The target is a DUF503 domain-containing protein from Syntrophomonadaceae.

Target sequence: MEVIIMYILYGSANIYLPYSSSLKDKRKIIQSIIARIRKRFNISIAEVEFNDLRQRGKLGFAAVAASYGEAELFLTSIKEVLDLHLDDIEITDFDYKILS

Starting nanobody, numbered sequentially rather than by an antibody scheme: QVQLQESGGGLVQAGGSLRLSCAASGNTFNIWYMGWYRQAPGKEREFVAGIVSNRYTAYADSVKGRFTISRDNAKNTVYLQMNSLKPEDTAVYYCAVAKSDEGYGFSDPKYWGQGTQVTVSS

Modelled complex:
């Protein structure tokens, strides 16, 4: 019987941007978040919903990890990057699953 | 451009404790992730514990409750306190770091130490 040696993390973060007054303002903030995450670790991430709303966004993400603990590090790392932007955003919902 | 020096390994009886240290030197200004990995003979290297920034930690299930990772940012040093050691903890322990601008982070850290042997006898 083969033991599972791979974990799949996926999830999303719902973001409210109270000070954004245009789609250009939102895009700048969202792209800054995505770029910072991509610079730090190998993860698939994109805005997946609310693309046409100036004050809302949903970031979808997925990653592969060799252990449950490493999958948790992806979650905490995403949260840390979002925390760096709390002057500009609120996190209204954060959902995830770790599949093995 | 980052050098890592592990210390604190050795031989200990089951139930004992060891504390590993890893000091980073060189171009360390944006080290974001520090972690511990281990490799037993004939096995793949595996994640043991990691710390992101100042305080977000994660552990392999096999060491939760027994091992504690901590970090001294002023010294660019990561520690692994290993309590209640078991023979299955026997391995070479490696320190690894990742910088915030290098893309692979804790999935494939770019900078690795040479390792320190931990041997737990029963």
């Amino acid at each position: 019987m083969e033991v599972i040696i791979m974990y799949i993390l996926y999830g999303s973060a719902n973001i409210y941007l109270p000070y954004s007054s245009s789609l250009k303002d939102k895009r700048k903030i969202i792209q800054s978040i995505i770029a910072r995450i991509r610079k730090r670790f190998n993860i698939s991430i994109a805005e997946v919903e609310f693309n046409d709303l100036r004050q809302r966004g949903k970031l979808g993400f997925a990653a592969v990890a060799a252990s449950y603990g490493e999958a948790e590090l992806f979650l905490t790392s995403i949260k840390e990057v979002l925390d760096l932007h709390l002057d500009d955003i609120e996190i209204t919902d954060f959902d995830y699953k770790i599949l093995s | 451009q980052v050098q890592l020096q592990e210390s604190g390994g050795g031989l200990v009886q089951a139930g004992g404790s060891l504390r590993l240290s890893c000091a980073a030197s060189g171009n360390t200004f944006n080290i974001w992730y520090m972690g511990w990995y281990r490799q037993a003979p004939g096995k793949e290297r595996e994640f043991v514990a990691g710390i992101v920034s100042n305080r977000y930690t994660a552990y392999a299930d096999s060491v939760k409750g027994r091992f504690t990772i901590s970090r001294d940012n002023a010294k660019n040093t990561v520690y692994l306190q290993m309590n209640s050691l078991k023979p299955e903890d026997t391995a070479v322990y490696y320190c690894a770091v990742a910088k915030s601008d290098e893309g692979y982070g804790f999935s494939d850290p770019k900078y690795w130490g040479q390792g320190t042997q931990v041997t737990v006898s029963s």

All structures and binding outcomes here are computed predictions, not measurements.

The first candidate, Y56K, is predicted to associate with the target far less readily than the starting design, which remains the incumbent. In CDR2, Y56 lies against target helix residues T76 and E80 and hydrogen bonds to D83. Lysine might seem suited to this acidic patch, but the variant has no reliable bound structure, suggesting that charge cannot replace the ring and its hydroxyl.

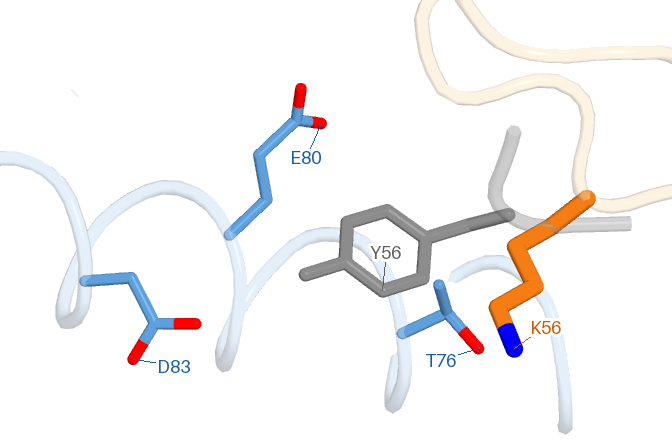
Y56K, with the old side chain in gray, the new one in orange and target residues T76, E80 and D83 in blue. The close-ups each come from a single predicted structure, whose polar contacts are dashed; the description keeps to bonds found in a majority of the models.

For D101L/G103R in CDR3, the predicted outcome is a large loss of target engagement. Binder D101 only grazes target K39, while G103 forms a backbone hydrogen bond with it. The variant cannot be placed with confidence. An arginine beside target K39 and R40 may be repelled, though the two mutations are not separated.

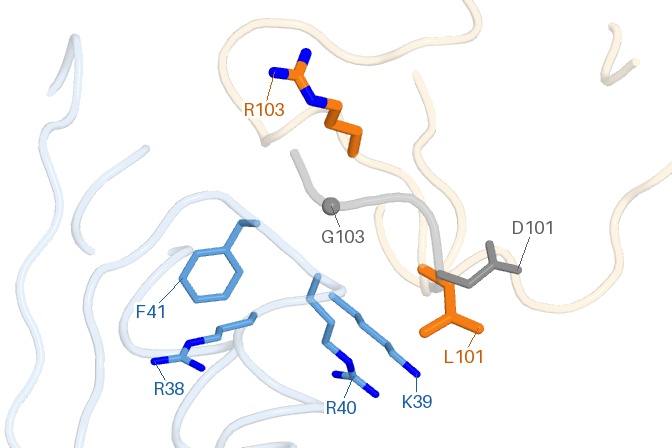
D101L/G103R with target R38, K39, R40 and F41.

Once S100E/D108P is made, the binder is expected to grip the target more tightly, and this candidate becomes the incumbent. In CDR3, S100 simply rests against target R40, whereas E100 forms salt bridges with both R36 and R40. The backbone bond to target K39 passes from binder G103 to D101. Position 108 has no lasting contact before or after, so charge pairing is the likelier explanation, although proline may help shape the loop.

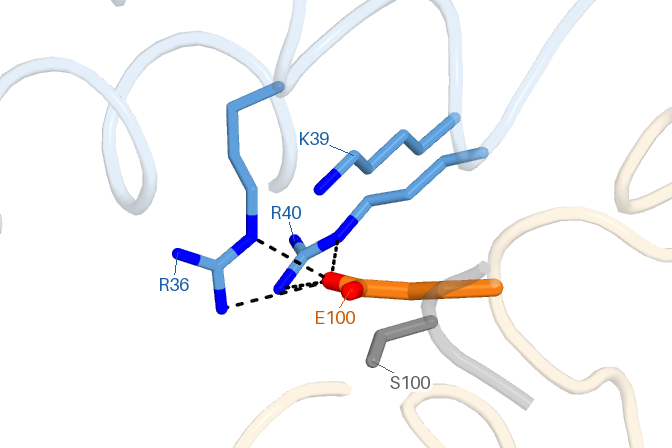
S100E with target R36, K39 and R40.

The G50E/Y56V variant, altered in CDR2, is predicted to associate far less readily than the incumbent and has no dependable placement. G50E puts a charge where glycine just reaches the hydrophobic target L73. Y56V removes the ring and hydroxyl that meet target T76, E80 and D83. Either could account for the loss.

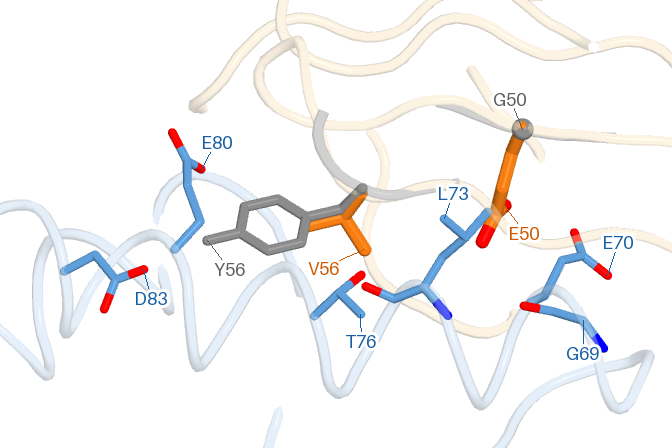
G50E/Y56V laid onto the earlier design's pose, with target G69, E70, L73, T76, E80 and D83.

The computed effect of Y33K/E100D on engagement is a large loss, with no convincing bound arrangement. In CDR1, a charged lysine replaces the ring that leans on target L73. In CDR3, aspartate keeps the charge of E100 but may be too short to bridge target R36 and R40. The share of each mutation is unknown.

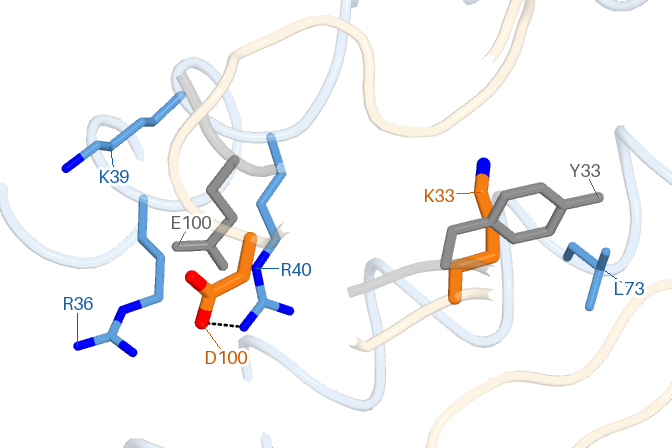
Y33K/E100D with target R36, K39, R40 and L73.

With D101S/S107T in CDR3, the binder is predicted to hold the target more tightly, and both mutations are carried forward. S101 keeps the backbone hydrogen bond to target K39, which needs no acidic side chain. Binder S107 only skims target V64, while T107 sits against F74, plausibly helped by its added methyl group. Neither mutation can be credited alone.

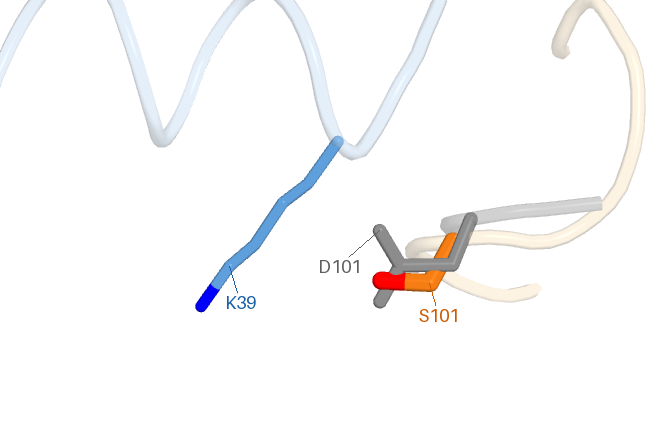
D101S with target K39.

The F106L/T107R candidate is modelled as associating far less readily than the incumbent. Binder F106 nestles among target F41, L73 and F74, with T107 also against F74. Afterwards, L106 merely brushes target N42 and R107 has no stable partner. The hydrogen bonds from binder S53 to target E80 and from binder G105 to target R40 also disappear. This hydrophobic patch seems poorly served by a smaller side chain next to a charged one.

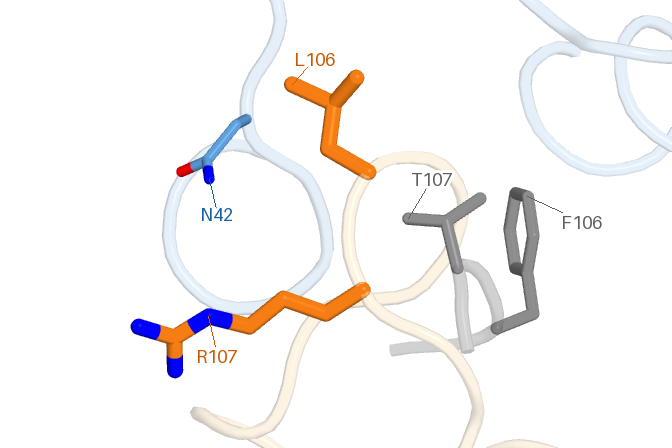
F106L/T107R with target N42, the old binder laid onto the new pose.

For F106L alone, the predicted result is a loss of engagement. Leucine still meets target L73 but gives up F41 and F74, suggesting that it takes an aromatic ring to span the patch. The loss is smaller than with F106L/T107R, which implies that T107R adds harm in that pair.

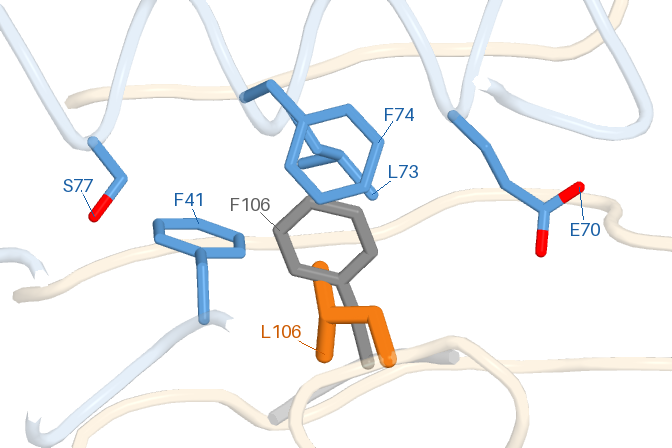
F106L with target F41, E70, L73, F74 and S77.

Once F29S/F106P is made, the binder is expected to grip far more loosely than the incumbent. Proline keeps none of the hydrophobic contacts of F106, and neighbouring T107 leaves target F74. CDR1 position 29 has no regular target contact in either form. Losing the ring at 106 is the likely cause, though F29S could disturb the binder's own structure.

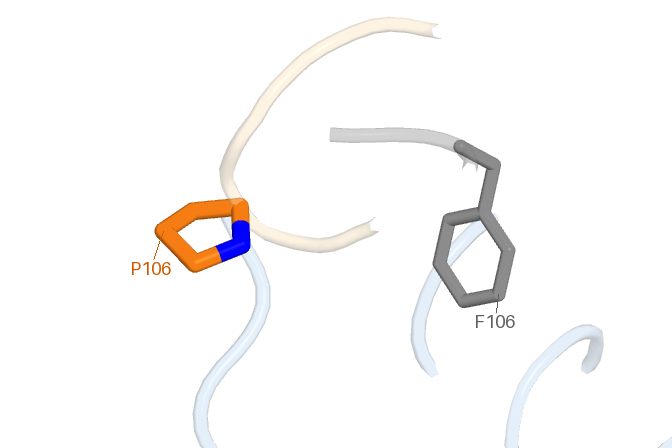
F106P, with the old binder laid onto the new pose and no target residue near enough to draw.

The Y59F variant is predicted to associate about as readily as the incumbent, which stays in place. Both rings at this CDR2 position make only glancing contact with target G69 and E72, so the hydroxyl appears to contribute little.

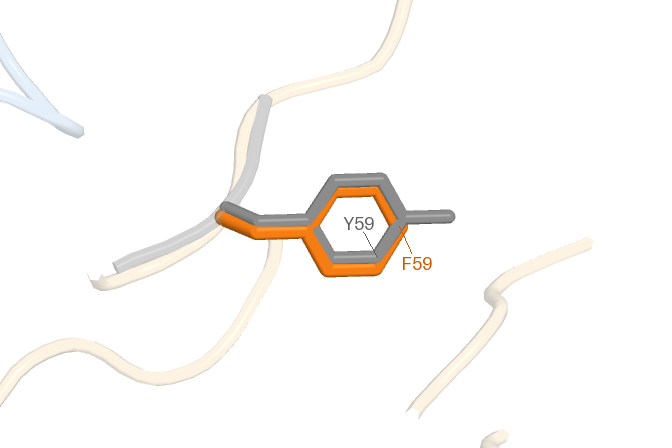
Y59F, with no target residue near enough to draw.

The modelled outcome of Y59H/S101E is a loss of engagement. H59 stays at the fringe, near target E72, while E101 keeps the backbone bond to target K39 and adds a salt bridge to it. Elsewhere, binder R55 loses its salt bridge to target D83, G105 its backbone bond to target R40, and F106 its contact with target L73. These losses apparently outweigh the new charge pair.

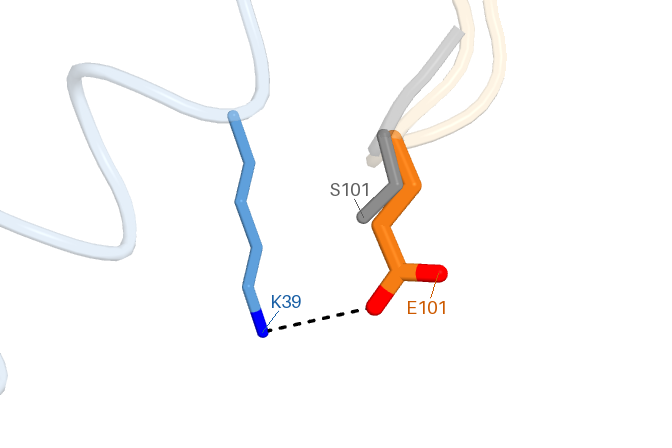
S101E with target K39.

With R55Y/Y104F, the binder is predicted to hold the target more loosely than the incumbent does. In CDR3, Y104 hardly reaches target R40, whereas F104 forms backbone bonds with R40 and N42 and lies against F74. In CDR2, however, Y55 forfeits the salt bridge to target D83. Binder S53 also parts from target E80, and framework F47 from target L73, so one loop may be gaining at the expense of the rest.

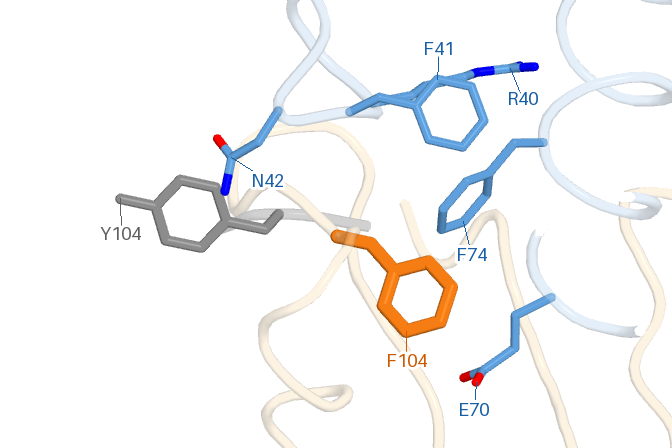
Y104F with target R40, F41, N42, E70 and F74.

The S53Y/S101F candidate is expected to associate far less readily than the incumbent, and no trustworthy complex emerges. Binder S53 hydrogen bonds to target E80, and S101 to the backbone of target K39. Bulky rings may crowd these close polar contacts, at either site or both.

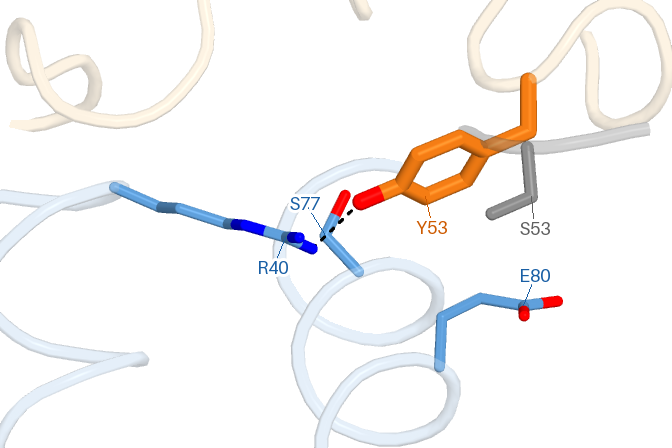
S53Y with target R40, S77 and E80.

For Y59M, the predicted outcome is essentially no change in engagement, and the incumbent is kept. Methionine, like tyrosine, only skirts target G69 and E72, again suggesting that this position bears little of the interface.

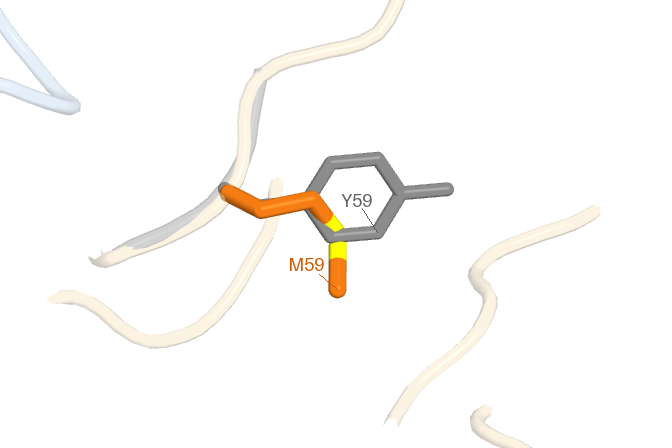
Y59M, with no target residue close enough to show.

Once Y33A is made, the binder is predicted to grip more tightly, and this candidate becomes the incumbent. Alanine gives up the CDR1 contact with target L73, but binder W32 gains a hydrogen bond to the backbone of target R40, and framework Y37 now touches and hydrogen bonds to target E70. Removing the ring may let the surfaces settle differently. The gain comes despite binder F47 leaving target L73, S53 fitting less closely against target E80, and R55 losing its bridge to target D83.

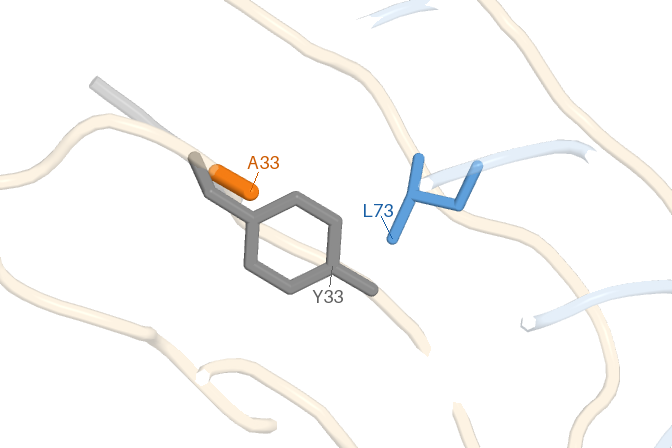
Y33A with target L73.

The A98L/P109L variant is computed to associate far less readily than the incumbent. Neither original CDR3 residue holds a target contact, and of the leucines only L98 grazes target L73. Yet binder G105 loses its backbone bond to target R40 and F106 leaves target L73, which suggests an indirect effect through loop shape.

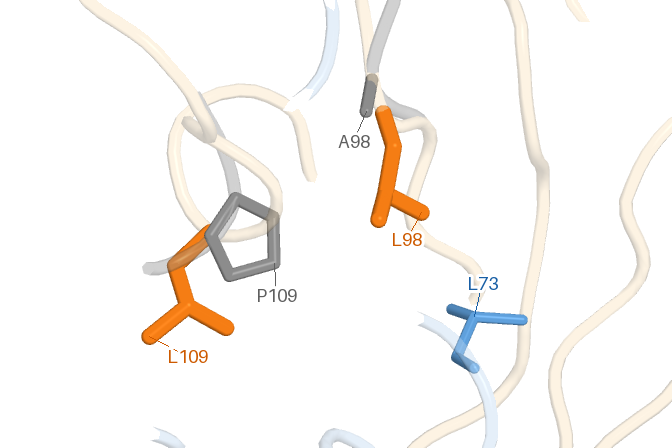
A98L/P109L with target L73.

The predicted effect of A58N/T107R on engagement is a large loss, with no reliable bound position. In CDR2, A58 fits against target E72 and L73, where asparagine may be too large or polar. Binder T107 lightly borders target V64, A65, A66, E70 and F74. Arginine there also features in the earlier F106L/T107R loss, so A58N need not be responsible.

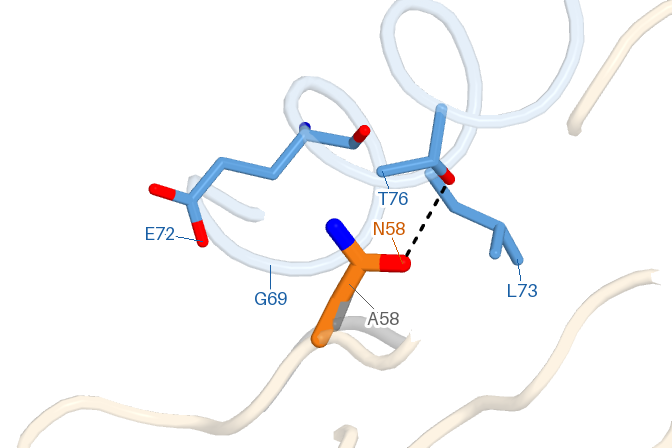
A58N with target G69, E72, L73 and T76.

With S53K, the binder is expected to grip more loosely than the incumbent. Lysine lies along target E80 without forming a salt bridge, and the serine's hydrogen bond is gone. Its positive charge also comes close to target R40, so repulsion probably adds to the cost.

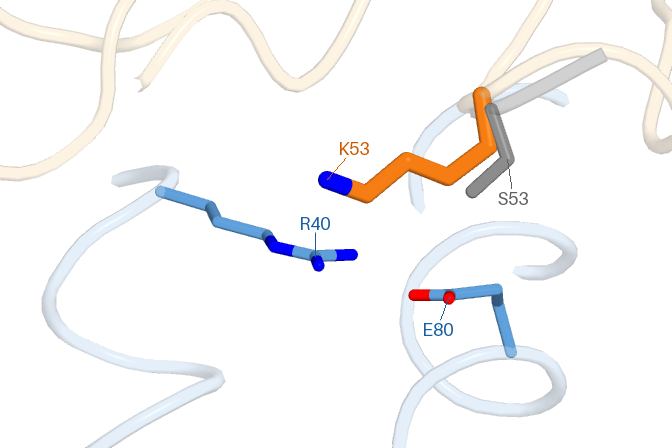
S53K with target R40 and E80.

The E100W/Y104W candidate is predicted to associate far less readily than the incumbent and cannot be positioned with confidence. E100W removes the charge that pairs with target R36 and R40, while Y104W enlarges the ring resting on target N42. Lost salt bridges are a plausible cause, though added bulk at either site may matter.

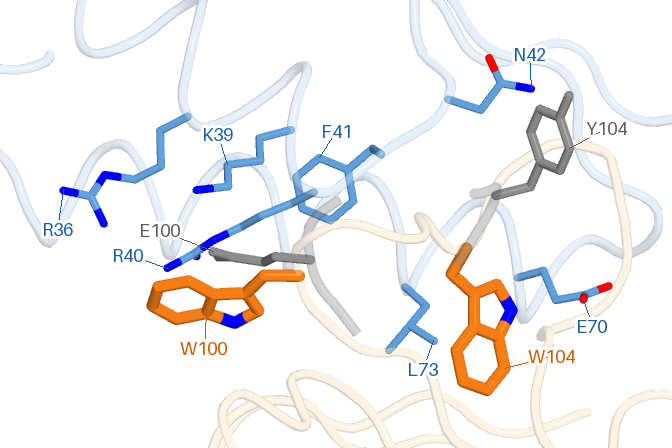
E100W/Y104W with target R36, K39, R40, F41, N42, E70 and L73.

The best design overall carries Y33A/S100E/D101S/S107T/D108P. It is predicted to bind far better than the starting nanobody, with moderate confidence in the modelled interface.

Final sequence: QVQLQESGGGLVQAGGSLRLSCAASGNTFNIWAMGWYRQAPGKEREFVAGIVSNRYTAYADSVKGRFTISRDNAKNTVYLQMNSLKPEDTAVYYCAVAKESEGYGFTPPKYWGQGTQVTVSS

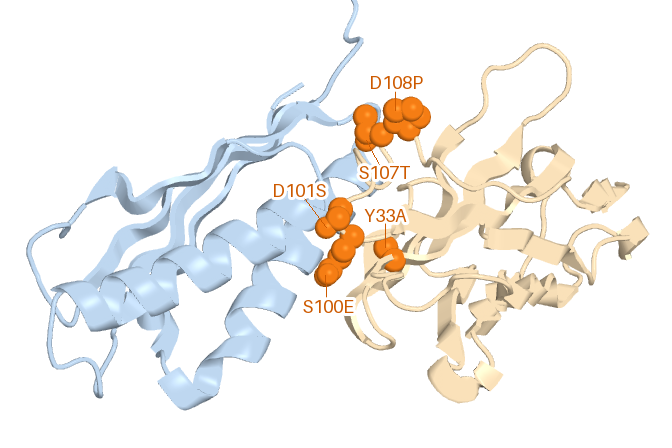
The final complex, with the target in pale blue, the binder in pale orange and side chains that differ from the start as orange spheres.

Along the target's basic stretch, the predictions favor a glutamate at binder position 100 to pair with target R36 and R40, together with backbone hydrogen bonds from binder S101 and G105 to target K39 and R40. At the hydrophobic patch around target F41, L73 and F74, they favor phenylalanine at 106 over leucine or proline. Alanine is preferred to tyrosine at 33, apparently letting binder W32 and Y37 hydrogen bond to target R40 and E70.

Along the target's acidic helix, the predictions favor a small hydrogen-bonding serine at 53 for target E80 and tyrosine at 56 for target T76, E80 and D83. Binder F47, V52 and A58 also line this helix, and K64 pairs with target E72, though none is tested alone. Position 59 tolerates phenylalanine or methionine.

The predictions argue against lysine at 53 or 56 despite the nearby acids, and against arginine at 107. On the weaker evidence of paired mutations, they also discourage bulky rings in place of the polar residues at 53, 100 and 101, and leucines at 98 and 109, which may disturb the shape of CDR3.